Mutating a minibinder against a DUF3168 domain-containing protein

The target is a DUF3168 domain-containing protein from Chloroflexota.

Target sequence: MFVEDLFSFLSDQATDAASRIYPNELPQNATMPAVKYFQVSDPPEHTHDGRSELRHPRWQLDCFAETYLAAHALAEQVVTALDGYRGQIGQSTCGAGFAEDERDNHDPETGRHWVSVDIEIWYS

Starting binder: SPNMSPKELARVIRVLDSFVSQLEELVERGAPESDAEAVLNLIIAIIKPFGVSSEFVERRLEKLAKDYPEAQELLDELRAQ

Predicted complex (target, then binder):
Amino acid sequence: MFVEDLFSFLSDQATDAASRIYPNELPQNATMPAVKYFQVSDPPEHTHDGRSELRHPRWQLDCFAETYLAAHALAEQVVTALDGYRGQIGQSTCGAGFAEDERDNHDPETGRHWVSVDIEIWYS
Amino acid sequence: SPNMSPKELARVIRVLDSFVSQLEELVERGAPESDAEAVLNLIIAIIKPFGVSSEFVERRLEKLAKDYPEAQELLDELRAQ
């Protein structure tokens, strides 16, 4: 499944989050820095002609850290790994990633900071 | 495709360029023909249903056809449309 391949790909990028890459939810008391990611949409193709199906899901990646600057540093690493990426993501041939809509967040109860980035990934 | 926004079209063109580059790399390295054929099929899957082509992509396919004859077949099909 692409969600598992994306975990492995991000884990291999040697970001400050290392392998603390979590689909959908962080574990309770997750060690920082960490990345949470989930699919926000996967729009259908206009047409399907031939044997290959090109997909372009939009993923939100939340880059968590203990400080504002550390969250931005992690987000920059994630964007560098995926924005404009071409090649394999697991079994999928990626044509391009498009990073956009960077947003800052802070939870005063936990003291955590996170930067959210949306990435549209084109693959088959 | 007349149904594509300018943003969508630009992204399709970027992805097409990316797959052409990946095909060029596979051919240059002498990768298995099945790998090159898989990428060629992705290029076809973009060009035909989206109706996109460009002189830049056609020139790259023309150069590639010298070492990968299946690229010439695609190029001939594009020019017949």

Nothing here is measured experimentally; the structures and the effects on binding are all computational predictions.

Trial 1. Provided R14→I is present, the binder's hold on the target is predicted to tighten. In binder helix 1, R14 lies against the target's strand residue F98, and isoleucine keeps that contact while binder S18 newly rests on target R86. A compact hydrophobic side chain probably suits the aromatic ring better than a long, flexible, charged one. This variant becomes the baseline.

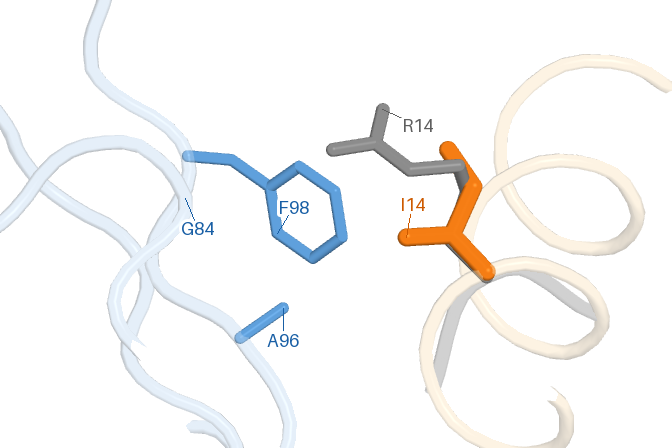
R14→I near target G84, A96 and F98, with the old side chain gray, the new one orange and target residues blue. Dashes in these pictures mark polar contacts in a single prediction; the text goes by what most predictions agree on, which may be fewer bonds.

Trial 2. The P49→E variant's modelled grip is about as tight as before. Proline, in binder helix 2, only grazes target H46 and H48, whereas glutamate lies against H46 and hydrogen-bonds to it. Elsewhere, binder F50 gains contact with target W122 and binder L42 loses target T93. The gains and losses may cancel, and the mutation is not kept.

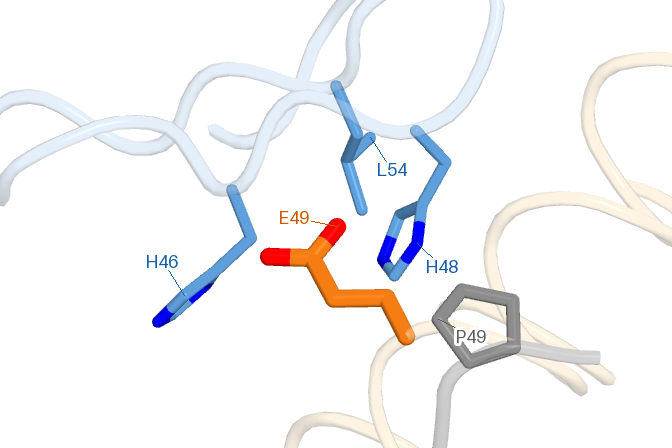
P49→E with target H46, H48 and L54.

Trial 3. I'd call S21→E neutral for predicted binding. This helix 1 serine hydrogen-bonds to R86 in a target loop, and glutamate turns that into a salt bridge. The charges match, but pairing them may repay little more than the cost of shedding water. The baseline keeps serine.

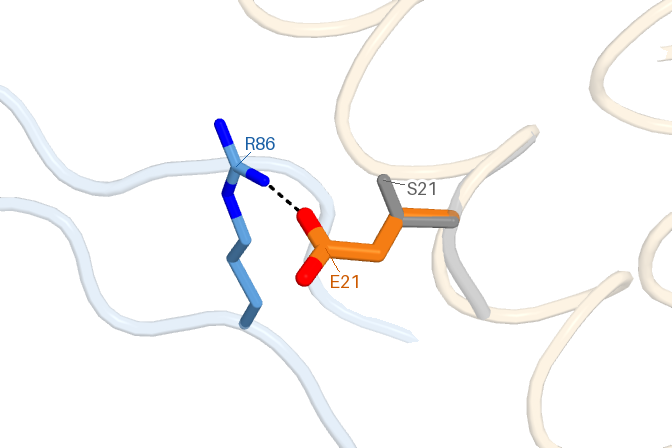
S21→E with target R86.

Trial 4. As a result of D17→Y and F19→D together, predicted affinity falls sharply. The variant cannot be placed reliably on the target, so I can't describe its contacts. Both positions are in helix 1: D17 only skims target R86, while F19 covers target L54, T93 and G95. I suspect the charge replacing that ring, though this trial cannot separate the mutations. Neither is kept.

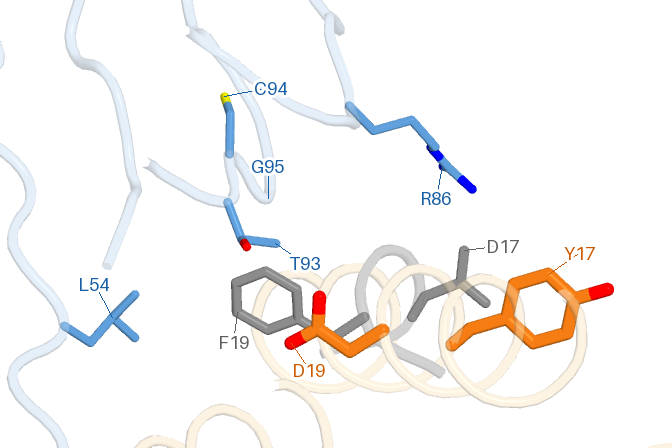
F19→D and D17→Y laid onto the earlier design's pose, with target L54, R86, T93, C94 and G95.

Trial 5. Under Q22→S, modelled binding is worse. From helix 1, glutamine lies along target R86 and hydrogen-bonds to the backbone of target C94. Serine bonds to R86 instead, presumably being too short to reach the strand. Binder S18 and S21 also lose their contacts with R86, although binder P49 picks up target T47. Glutamine stays.

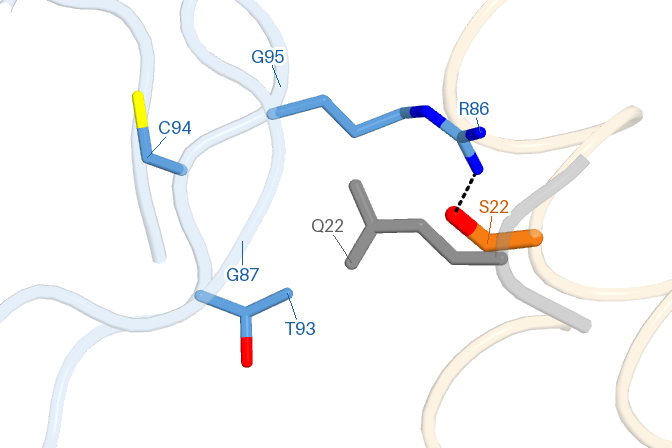
Q22→S with target R86, G87, T93, C94 and G95.

Trial 6. With F19→H in place, the binder's hold is expected to loosen greatly. Histidine still touches target G95 but gives up L54 and T93, suggesting that a smaller, polar ring cannot cover this patch. Binder R11 also comes close to the like-charged target R58, and binder S21 loses its bond to target R86, while binder Q81 gains one to target R51. The baseline keeps F19.

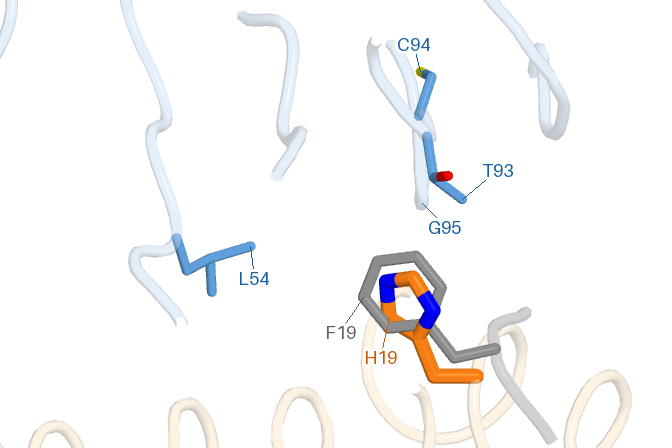
F19→H with target L54, T93, C94 and G95.

Trial 7. The R11→F variant's predicted grip is far looser than before. This helix 1 arginine lies against target F98, E120 and W122 and forms salt bridges with E100 and E120. No dependable pose emerges for the variant. A phenyl ring might suit the aromatic neighbors, but it offers the glutamates nothing, which probably explains the loss. Arginine stays.

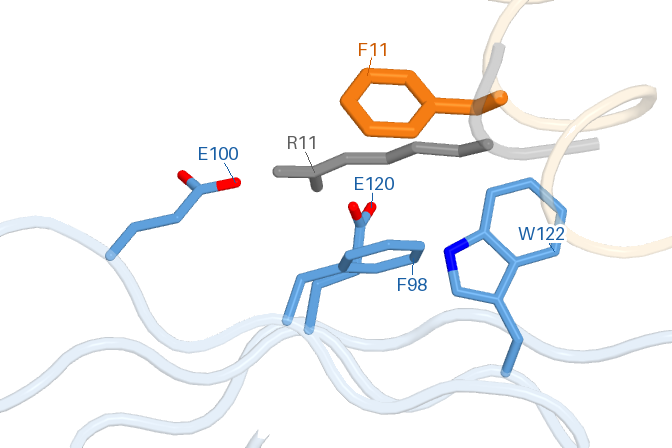
R11→F with target F98, E100, E120 and W122.

Trial 8. I'd call L42→P a winner for predicted binding. Leucine in helix 2 touches target T93 and S124; proline keeps only S124, and binder F50 now settles against target W122. Proline often disturbs a helix, so a small rearrangement may help here. But the F50 contact also appears in trial 2 without a gain, so the contacts don't fully explain the result. P42 joins I14 in the baseline.

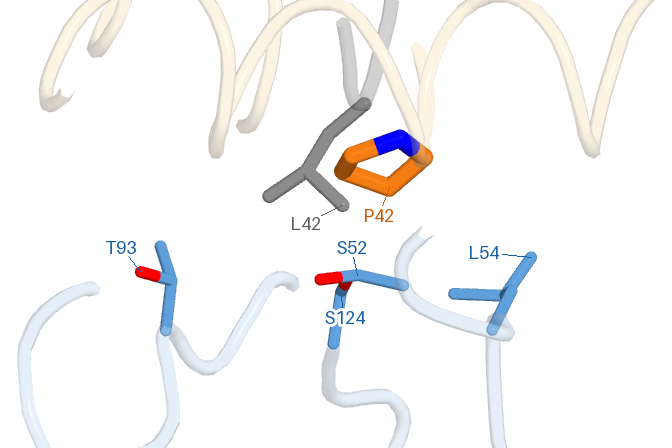
L42→P with target S52, L54, T93 and S124.

Trial 9. As a result of R11→Q, computed affinity drops steeply. Glutamine preserves the contact with target F98 but loses the salt bridges to E100 and E120. With both an aromatic and a neutral polar replacement faring badly, I infer that this acidic spot needs a long, positively charged side chain. R11 remains.

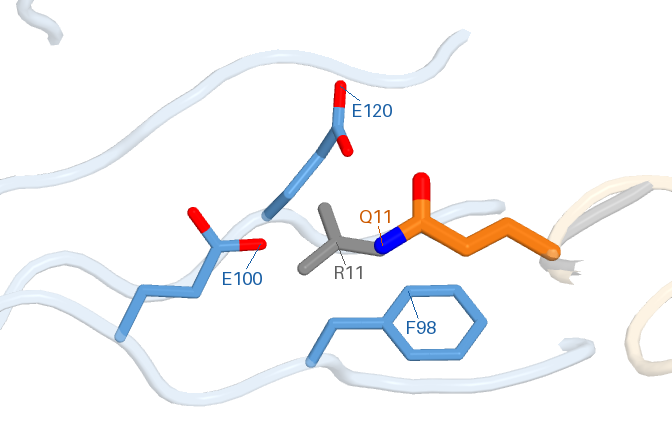
R11→Q with target F98, E100 and E120.

Trial 10. Under S18→T and F50→W together, predicted binding is much worse. In helix 1, threonine keeps serine's contacts with target R86 and G95, including the bond to the G95 backbone, and adds a hydrogen bond to R86. In helix 2, tryptophan stays on target W122 and also reaches E45. Binder V15 gains target G95 and binder F19 gains S124, but F19 loses target C94 and binder Q22 loses its bond to that residue's backbone. The extra bulk may unseat helix 1, though neither mutation can be singled out. Both are dropped.

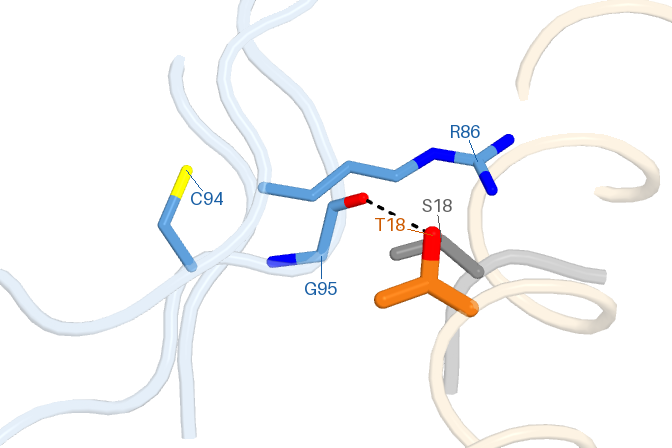
S18→T with target R86, C94 and G95.

Trial 11. With Q22→S introduced again, now alongside P42, the binder's hold is predicted to loosen. As before, a hydrogen bond to the target's C94 backbone is traded for one to R86. The repeat suggests that a bond to a flexible loop side chain is a poor substitute for one to the strand itself. Q22 is retained.

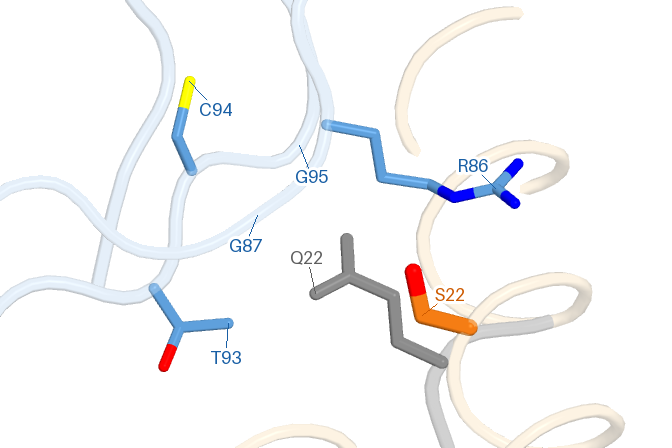
Q22→S in the P42 background, with target R86, G87, T93, C94 and G95.

Trial 12. The variant carrying E37→K and Q81→N has about the same modelled grip as the baseline. Position 37, in helix 2, makes no lasting target contact with either charge. At the binder's C-terminus, glutamine brushes target R51 and asparagine hydrogen-bonds to it, but a bond from a loose chain end is probably worth little. Neither mutation is carried forward.

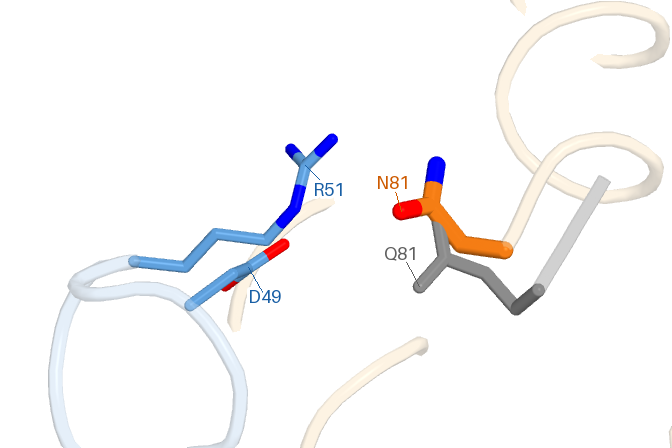
Q81→N with target D49 and R51.

Trial 13. I'd call Q81→N on its own neutral for predicted binding. This time asparagine, like glutamine, hardly meets target R51. The hydrogen bond of the previous trial therefore looks incidental, since the outcome is similar with or without it. The baseline is unchanged.

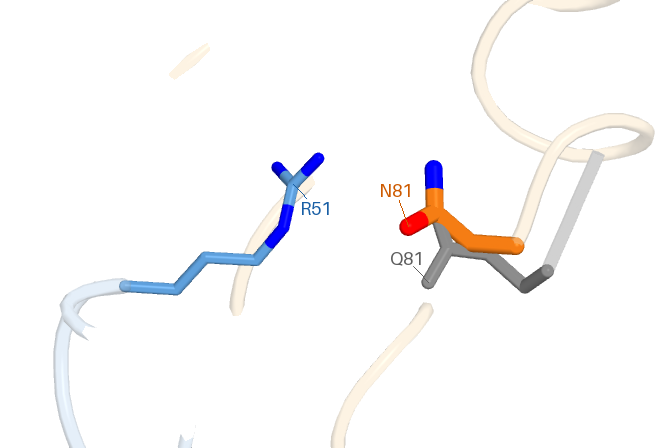
Q81→N alone, with target R51.

Trial 14. As a result of F19→L, predicted affinity decreases greatly. Phenylalanine here spans target L54, T93, C94 and G95; leucine keeps only G95, and the binder shifts on the target. Hydrophobicity alone evidently isn't enough. Taken with the histidine and aspartate variants, this points to a need for a broad, flat, nonpolar ring. F19 stays.

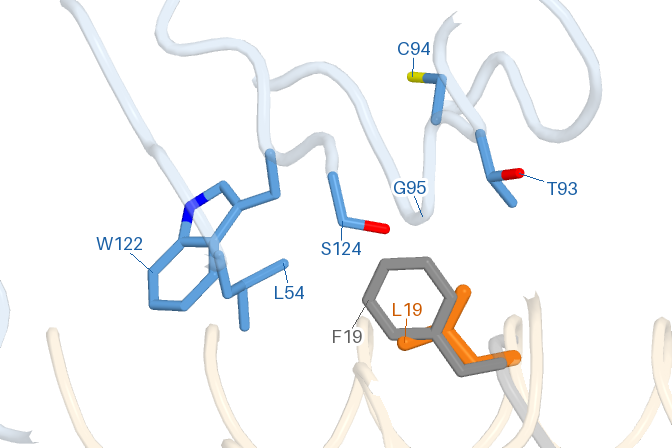
F19→L with target L54, T93, C94, G95, W122 and S124.

Trial 15. Under A10→K and P49→E together, modelled binding is better. Position 10, in helix 1, has no persistent target contact before or after. Nor does P49 in this baseline, and the glutamate replacing it sits near target E45, a nominally repulsive pairing. The contacts don't explain the gain. P49→E alone is neutral in trial 2, but on an earlier baseline, so I can't credit either mutation. Both enter the baseline.

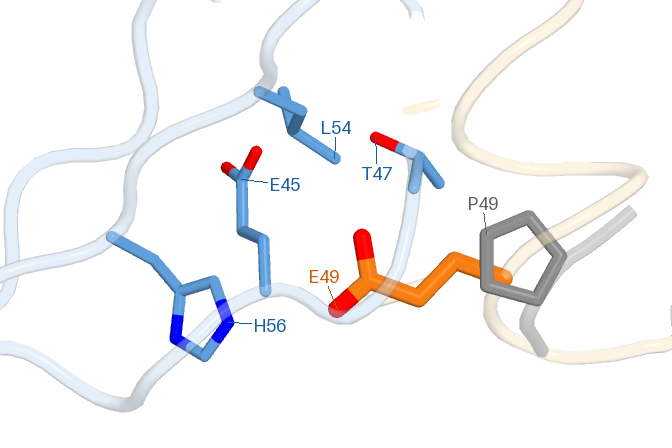
P49→E with target E45, T47, L54 and H56.

Trial 16. Once I46→N is present, the binder's hold is expected to loosen. In helix 2, isoleucine rests on the target's loop residue L54, and asparagine does too. The contact survives, but a polar amide is likely a poorer partner for leucine than a branched hydrocarbon is. Isoleucine stays.

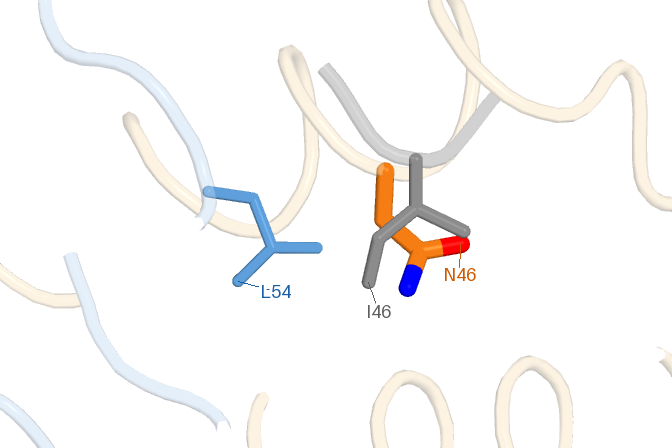
I46→N with target L54.

Trial 17. The S21→E variant's predicted grip, on this later baseline, is essentially no tighter or looser than before. Serine now scarcely reaches target R86, while glutamate forms a salt bridge with it, and binder E49 gains contact with target H46. As in trial 3, the added ion pair brings no clear benefit, perhaps because it is exposed to water. It is not kept.

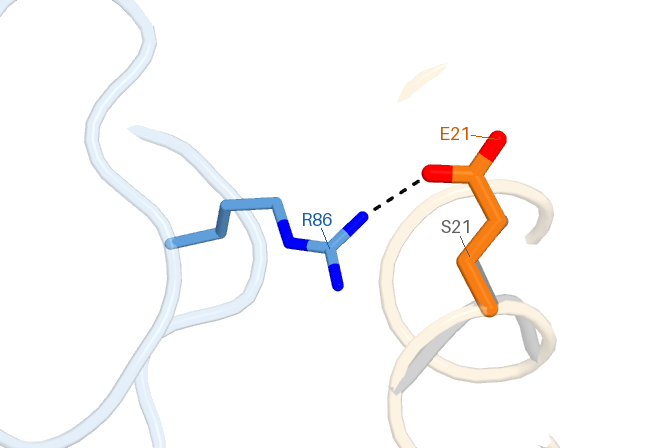
S21→E in the later background, with target R86.

The best design is the baseline from trial 15, carrying A10→K, R14→I, L42→P and P49→E. Its interface is modelled with confidence, and it is predicted to bind far better than the starting design.

Final binder: SPNMSPKELKRVIIVLDSFVSQLEELVERGAPESDAEAVLNPIIAIIKEFGVSSEFVERRLEKLAKDYPEAQELLDELRAQ

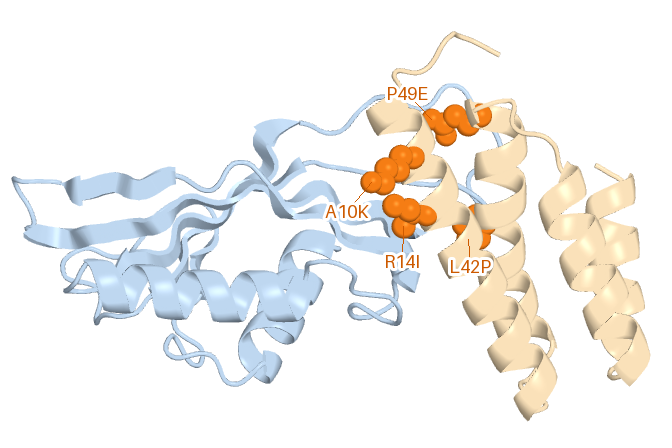
The whole final complex, with the target pale blue, the binder pale orange and the side chains that differ from the start as orange spheres.

For this target, the predictions favor a helix laid against the strands and anchored at binder positions 11 and 19. Position 11 needs arginine's positive charge and reach to meet target E100 and E120, and position 19 needs phenylalanine's ring across target L54 and T93 to G95. Between them, hydrophobic I14 and V15 cover target F98, with V15 extending to W122. Binder S18 and Q22 hydrogen-bond to the target backbone at G95 and C94, and position 22 appears to need glutamine's length. Binder K7 and E25 pair with target E100 and R86, though neither is tested.

On helix 2, the predictions favor proline over leucine at 42, near target S124, and a hydrophobic residue at 46 against target L54, with F50 resting on target W122. K10 and E49 help as a pair, for reasons that remain unclear. The changes to avoid are removing the charge at 11, replacing the ring at 19, shortening 22, making 46 polar, and enlarging 18 and 50 together. Extra polar contacts from positions 21 and 81 to the target's loop arginines bring little predicted gain.